# Fitting a minibinder to a histidine kinase/HSP90-like ATPase domain

The site on this target, a histidine kinase/HSP90-like ATPase domain-containing protein from Bacillota, poses a problem of mixed chemistry. Its helices expose nonpolar side chains right beside aspartates and glutamates. A binder has to cover the greasy surface without leaving those carboxylates cut off from both water and polar partners.

Target sequence: MNREKFNFIVPAKAENLSMVRLTTSAIASKSNFSIEKIEDLKLCISEICNIIIKSESSEVFNIEYFLESEEIEVSIVGLEKPKQELEDIEMSKMILKALIEDVTFSKDHIKIRLIV

Starting minibinder, 68 residues: SSDDVARAERALEAIKRLPKKDRQEPLEILKAYIASVEREVDLSTEEGRRAFRALRELRRRVEELERQ

Predicted starting complex, target first:
């Protein structure tokens, strides 16, 4: 089964969040995900993007999508040590873990995996 | 701001997906966030007054969920 890769890079600014959500929706729609799961993925990616903006851990949203017929993996990569600690980071992590069980927080990337 | 209210609402909807036994800590986190946003609302503006009312309603919904 072949795996499609998409790369998407835009400045890490709030004005680009709608573009990130649209791109995510378009890519995920190529597979058999329910509307509810696609919306959950979009919310998770938006929340990660907000973390990046507020923590100043990257000047860009650098997003890698790996798509299969029954799975999508999304990695937001190129993250550096946060320049600012966020008081509401716990709320962001709570949202992510409640919406998508398979979320990995690493030093230089955050990875989400969603299975149909 | 309106973005903060929407985020709080999304957080509440996410918490509802958790098993009841796992909601206590997330709800405490959400309550703290709502309180922090309420402290920064500008009640002299219409936008601020709408946000304040929306946050009050969210707080009520949080309290209802805690009782379940």
């Amino acid at each position: 089964m072949n795996r499609e890769k998409f790369n998407f890079i835009v400045p890490a600014k709030a004005e680009n969040l709608s573009m990130v959500r649209l791109t995510t929706s378009a890519i995920a729609s190529k597979s058999n995900f329910s509307i509810e799961k696609i919306e959950d993925l979009k919310l998770c990616i938006s929340e990660i993007c907000n973390i990046i903006i507020k923590s100043e851990s990257s000047e860009v949203f650098n997003i890698e999508y790996f798509l299969e017929s029954e799975e999508i993996e999304v990695s937001i990569v190129g993250l550096e040590k946060p320049k600012q600690e966020l008081e509401d980071i716990e709320m962001s992590k709570m949202i992510l873990k409640a919406l998508i069980e398979d979320v990995t927080f690493s030093k230089d990337h955050i990875k989400i995996r969603l299975i149909v | 701001s309106s973005d903060d209210v929407a985020r709080a609402e999304r957080a509440l909807e996410a918490i509802k997906r958790l098993p009841k036994k796992d909601r206590q800590e997330p709800l405490e986190i959400l309550k703290a966030y709502i309180a922090s946003v309420e402290r920064e609302v500008d009640l002299s503006t219409e936008e601020g007054r709408r946000a304040f009312r929306a946050l009050r309603e969210l707080r009520r919904r949080v309290e209802e969920l805690e009782r379940q």

All structures and binding outcomes described here are computational estimates, and none has been measured.

At the start, the binder's first helix lies across the target's Met91, Met94, Ile95 and Leu99, with arginines reaching toward nearby acids. The following loop touches target Ala98, and the second helix runs back past the two methionines. Each mutant is made from the best design so far, called the working design, and is compared with it.

## Arg17Leu

Replacing the binder's Arg17 with leucine is predicted to weaken binding. From the first helix, the arginine forms salt bridges with target Glu36 and Asp40. Leucine cannot pair with either acid, which probably explains the loss, although the mutant's placement is too uncertain to show new contacts. Arg17 stays.

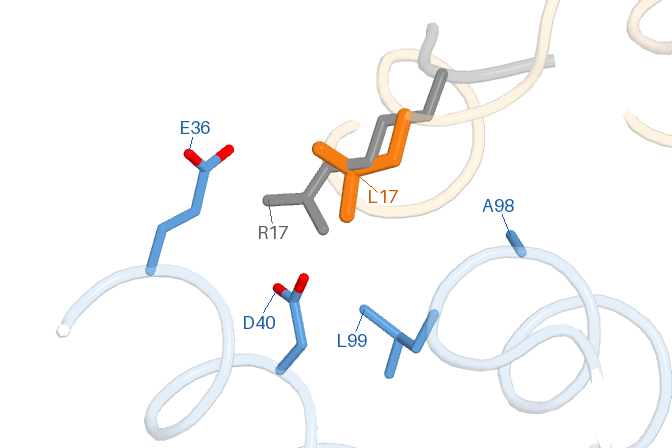
Arg17Leu is shown with the old side chain in gray, the new one in orange, and target Glu36, Asp40, Ala98 and Leu99 in blue. Each close-up shows one of several predicted models, with close polar atoms joined by dashes; some don't hold up in repeat predictions, and the text doesn't count them.

## Arg7Leu

Arg7Leu, in the binder's first helix, comes out ahead in the prediction and enters the working design. The arginine forms salt bridges with target Glu47 and Asp88, hydrogen-bonds to Ser92 and rests on Met91, but it also sits near the positive Lys54. Leucine simply lies against Asp88 and Met91. Removing the repulsion, along with the cost of partly burying a charge, may outweigh the lost polar bonds. Farther along the helix, binder Ala14 gains contact with target Ile95.

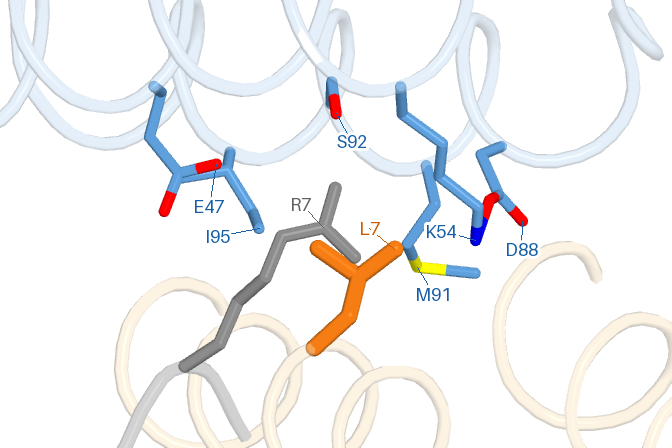
Arg7Leu is shown among target Glu47, Lys54, Asp88, Met91, Ser92 and Ile95.

## Tyr33Trp

With Tyr33Trp, in the binder's second helix, predicted binding is about the same. Tyrosine touches target Met91, and the larger indole reaches Asp88 as well, while binder Ala11 loses its contact with Met91. The gain and loss may cancel, and the working design keeps tyrosine.

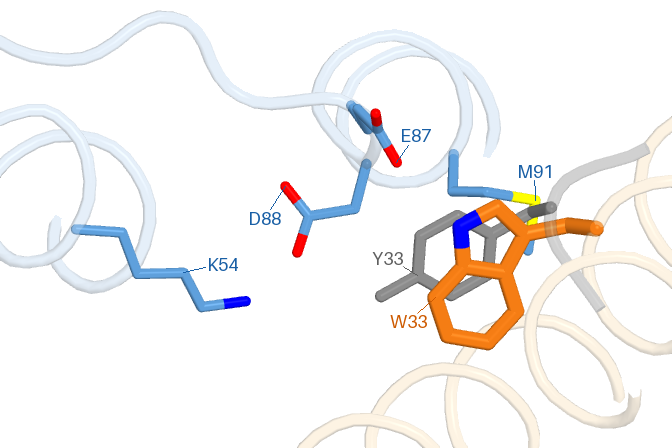
Tyr33Trp appears beside target Lys54, Glu87, Asp88 and Met91.

## Glu40Arg

Reversing a charge on the binder's second helix with Glu40Arg is predicted to strengthen binding. The glutamate has no consistent partner on the target, whereas arginine forms a salt bridge with Glu87. A long, positive side chain plausibly suits this acidic edge of the site. Binder Tyr33 also gains contact with target Glu87, and binder Ile29 with target Met94. Arg40 joins Leu7 in the working design.

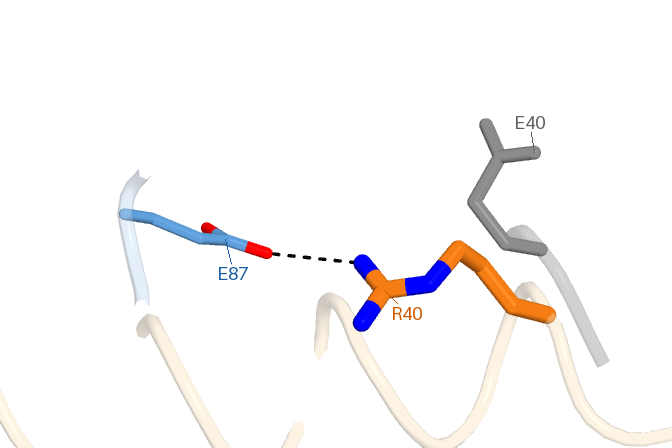
Glu40Arg is drawn with target Glu87.

## Tyr33Trp alongside Arg40

When Tyr33Trp is made in this updated binder, the modelled interface deteriorates. Tyrosine now lies against target Glu87 and Met91 and hydrogen-bonds to Asp88. Tryptophan touches all three but lacks that hydrogen bond, and the one between binder Ser36 and target Glu87 also disappears. The same mutation probably costs more here because it has a polar network to disturb. Tyr33 is retained.

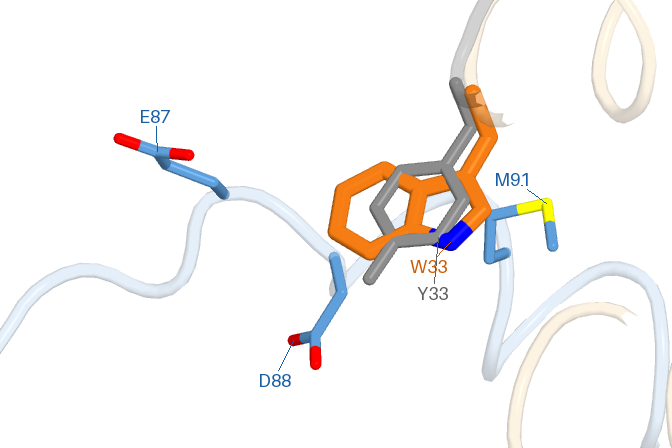
Tyr33Trp is shown with target Glu87, Asp88 and Met91.

## Ser36Ala

The binder mutation Ser36Ala is predicted to impair binding. This second-helix serine hydrogen-bonds to target Glu87, while alanine, lacking the hydroxyl, makes no lasting contact. Binder Tyr33 also loses Glu87, and binder Ile29 loses target Met94, suggesting that the small polar bond helps seat the helix. Serine stays.

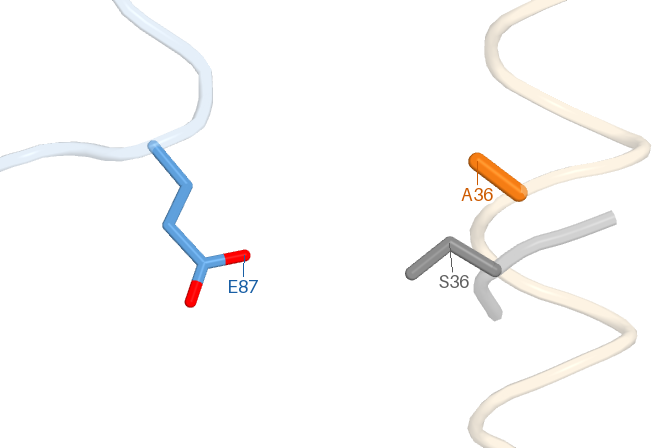
Ser36Ala appears next to target Glu87.

## Ala14Ile

Predicted binding is much weaker with Ala14Ile in the binder's first helix. Alanine sits against target Ile95 and Leu99, but isoleucine meets Ala98 and Leu99, and the binder shifts. A salt bridge that the working design makes between binder Arg10 and target Glu47 is lost. The likely cause is too little room for the branched side chain, and the mutation is dropped.

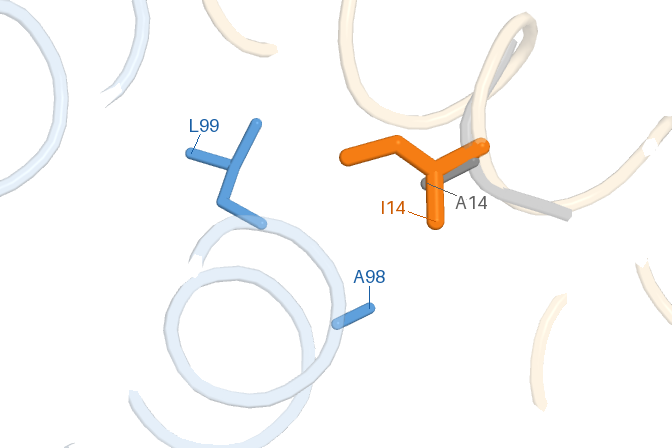
Ala14Ile is shown with target Ala98 and Leu99, with the old binder superimposed on the new pose.

## Leu12Phe

Changing the binder's Leu12 to phenylalanine leaves predicted binding essentially unchanged. Although the position is on the first helix, neither side chain steadily engages the target, so the ring apparently has nothing to add to the interface. The working design keeps Leu12.

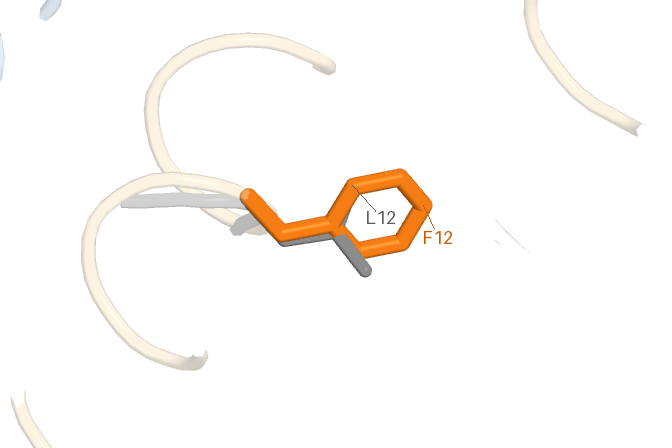
Leu12Phe is shown with no target residue near enough to draw.

## Leu30Ala

Leu30Ala, in the binder's second helix, comes out behind in the prediction. Leucine presses against target Met91, which alanine only grazes, and binder Ile29 loses contact with target Met94. The longer side chain seems necessary to reach and cover this nonpolar surface, and it stays.

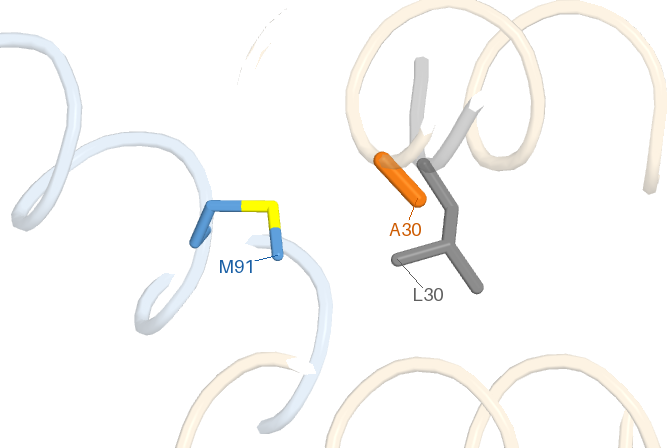
Leu30Ala is drawn with target Met91.

## Ala14Val

Putting valine in place of the binder's Ala14 is predicted to weaken binding greatly. Alanine's contacts with target Ile95 and Leu99 give way to contact with Ala98. The binder moves, so that its Leu7 leaves target Asp88 and Met91 for Glu47, and its Asp3 pairs with target Arg21. Even two extra methyl groups appear to be more than this spot accommodates. Alanine remains.

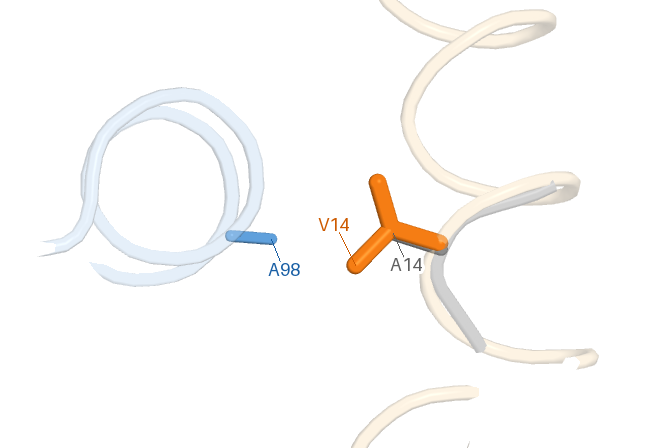
Ala14Val appears with target Ala98, with the old binder overlaid on the new pose.

## Ala14Phe

The binder mutant Ala14Phe falls far behind in the prediction and is set aside. Where alanine fits against target Ile95 and Leu99, phenylalanine yields no reliable bound arrangement. Crowding is a reasonable inference, since the smaller valine and isoleucine already displace the binder.

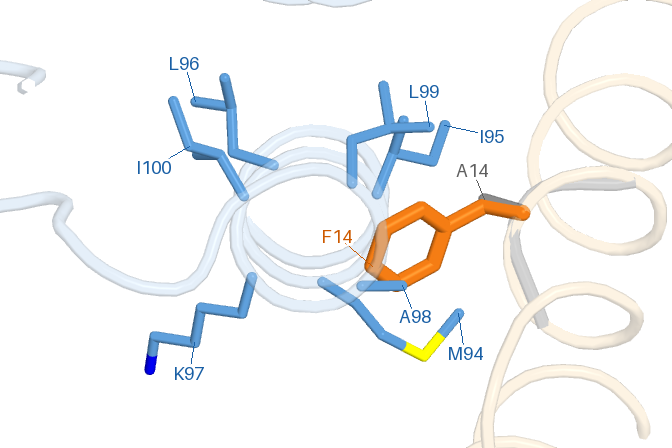
Ala14Phe is laid onto the earlier design's pose, among target Met94, Ile95, Leu96, Lys97, Ala98, Leu99 and Ile100.

## Pro26Ala

With Pro26Ala, in the binder's second helix, the modelled interface deteriorates sharply. Both residues touch target Met94. Elsewhere, binder Tyr33 loses target Glu87 and binder Ala11 gains target Met91, changes that do not explain so large an effect. Proline's rigid ring may help set the backbone geometry after the loop. Pro26 is kept.

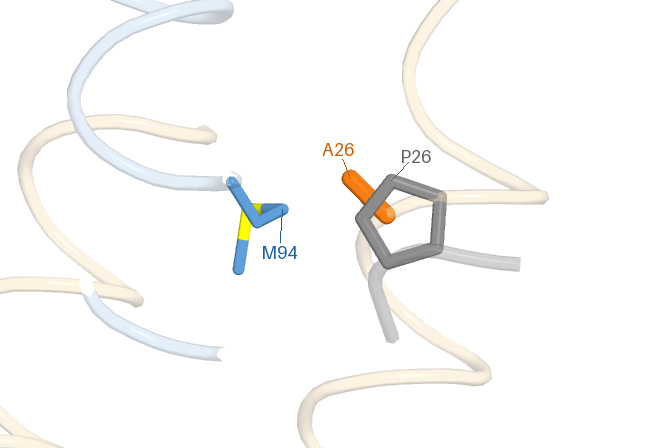
Pro26Ala is shown beside target Met94.

## Leu18Tyr

Leu18Tyr, in the binder's loop, is predicted to impair binding severely. Leucine rests on target Ala98, whereas tyrosine hardly meets it and the binder adopts a different pose. A long, rigid ring with a polar tip may fit poorly against this small nonpolar patch. Leucine stays.

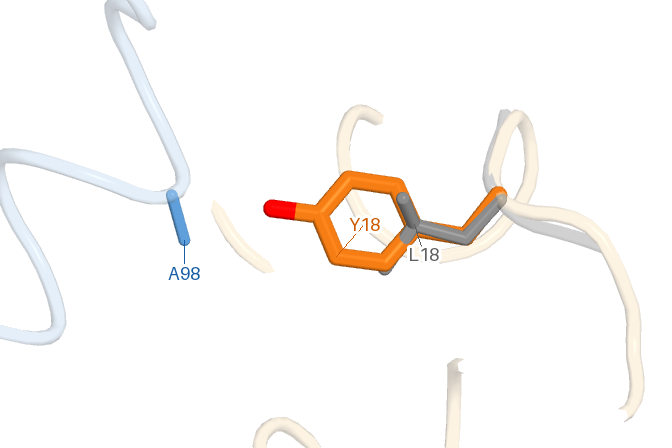
Leu18Tyr is drawn with target Ala98, with the old binder superimposed on the new pose.

## Ile15Leu

Exchanging the binder's Ile15 for leucine is predicted to improve binding. Both isomers contact target Met94 from the first helix, so the contacts alone do not account for the gain. Leucine branches farther from the backbone and generally favors helices more, either of which could help. The working design now carries Leu7, Leu15 and Arg40.

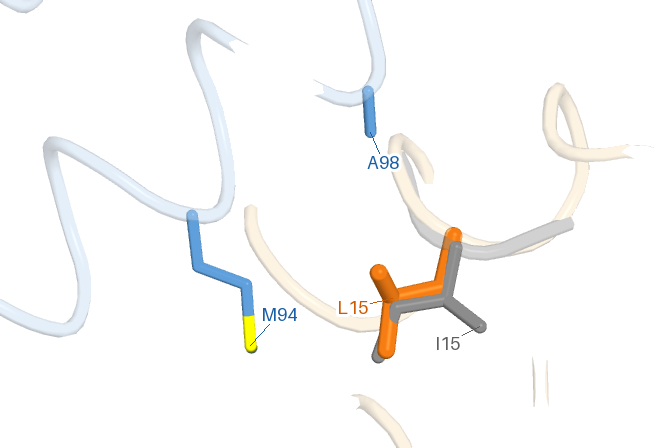
Ile15Leu appears with target Met94 and Ala98.

## Ala14Gly

Predicted binding is far weaker when the binder's Ala14 becomes glycine. The methyl group that touches target Ile95 and Leu99 is gone, and the mutant cannot be placed with confidence. Glycine probably both leaves a gap and loosens the helix. Taken with the larger replacements, this suggests a space closely matched to alanine, which is retained.

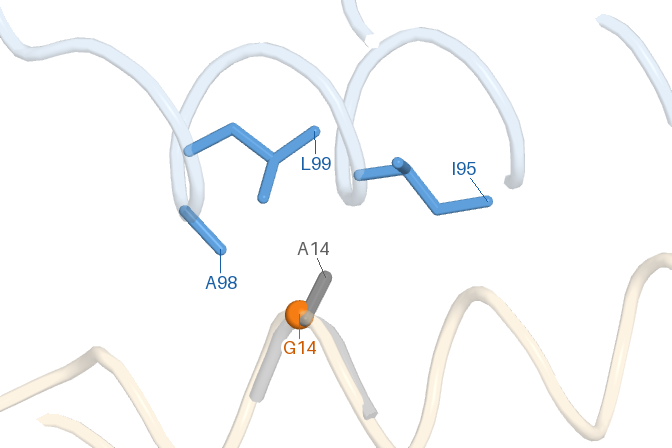
Ala14Gly is overlaid on the earlier design's pose, with target Ile95, Ala98 and Leu99.

## Arg10Pro

Arg10Pro, within the binder's first helix, is predicted to weaken binding drastically. Arginine forms a salt bridge with target Glu47, while the proline mutant has no dependable pose. Proline removes the charge and also lacks the backbone NH needed for helical hydrogen bonding, so the cost of the lost bridge cannot be separated from possible damage to the helix. Arg10 stays.

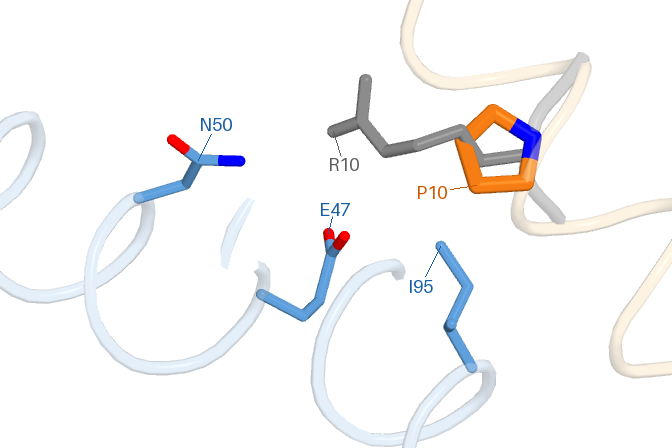
Arg10Pro is laid onto the earlier design's pose, near target Glu47, Asn50 and Ile95.

## Ile29Ala

The Ile29Ala mutant, altered in the binder's second helix, comes out behind in the prediction. Isoleucine lies against target Met94. Alanine touches both Met91 and Met94, but in a different pose, so the added neighbor need not mean tighter packing. Isoleucine's bulk may help hold the original arrangement, and it is kept.

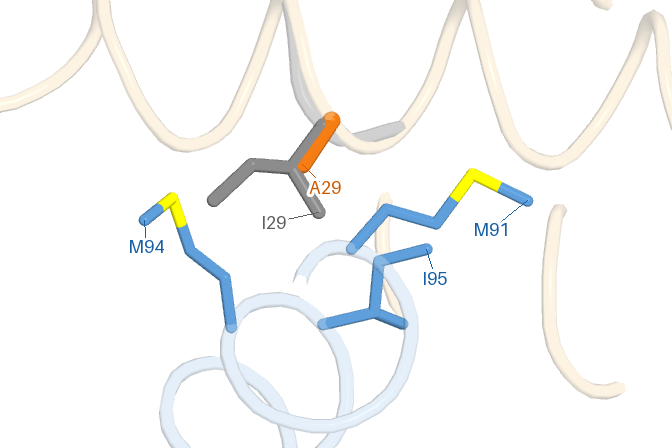
Ile29Ala is shown with target Met91, Met94 and Ile95, with the old binder overlaid on the new pose.

## Tyr33Trp alongside Leu15 and Arg40

In the binder that includes Leu15, Tyr33Trp is predicted to impair binding. Tyrosine touches target Glu87 and Met91 and hydrogen-bonds to Asp88, while tryptophan only rests against Asp88 and Met91. Binder Ser36 again loses its hydrogen bond to target Glu87, supporting the idea that the indole disrupts this polar cluster. Tyrosine remains.

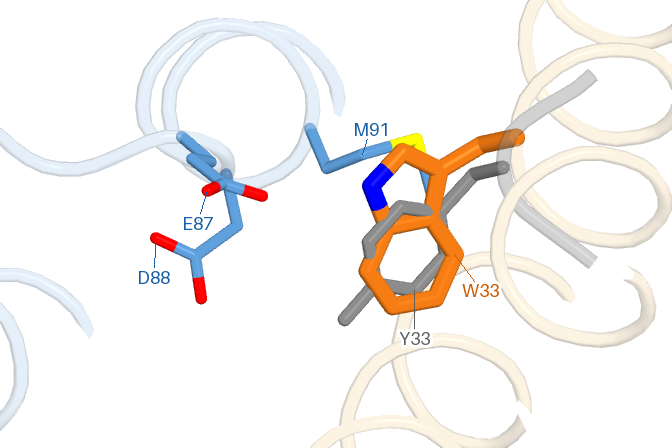
Tyr33Trp is drawn beside target Glu87, Asp88 and Met91.

## The design with Arg7Leu, Ile15Leu and Glu40Arg

The best design overall combines Arg7Leu, Ile15Leu and Glu40Arg. Its predicted binding is much stronger than that of the starting design, and its interface is modelled with confidence.

Final sequence: SSDDVALAERALEALKRLPKKDRQEPLEILKAYIASVERRVDLSTEEGRRAFRALRELRRRVEELERQ

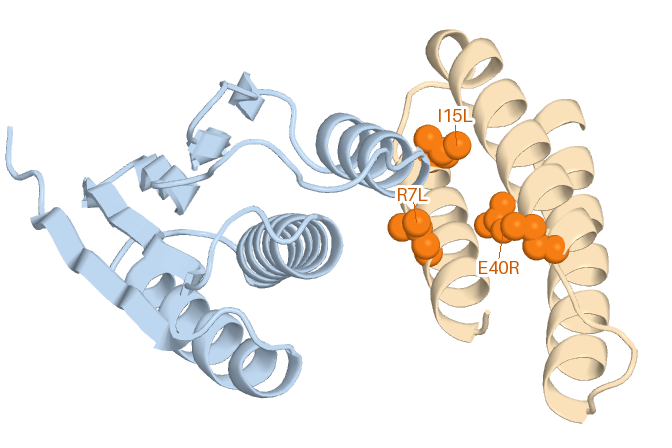
The whole final complex is shown with the target in pale blue, the binder in pale orange, and the side chains that differ from the start as orange spheres.

## What this target wants from a binder

The predictions favor a closely fitted nonpolar center. Binder Leu7 and Leu30 cover target Met91, binder Leu15, Pro26 and Ile29 gather around target Met94, and binder Leu18 meets target Ala98. Binder Ala11 and Ala14 lie against target Ile95, with Ala14 also touching Leu99. Size appears especially important at binder position 14, where alanine does far better than glycine or any larger residue tried.

Around that center, the predictions favor positive charges and hydrogen-bond donors facing the acids. Binder Arg10, Arg17 and Arg40 pair with target Glu47, Asp40 and Glu87, respectively, while the hydroxyls of binder Tyr33 and Ser36 suit target Asp88 and Glu87. Charge has to be judged by its surroundings, however: at binder position 7, near target Lys54 and Met91, leucine is preferred despite the salt bridges that arginine makes.

The binder changes to avoid, according to the models, are bulkier rings at positions 18 and 33, alanine in place of Pro26, Ile29, Leu30 or Ser36, leucine in place of Arg17, and proline or glycine at the first-helix contact positions where they were tried.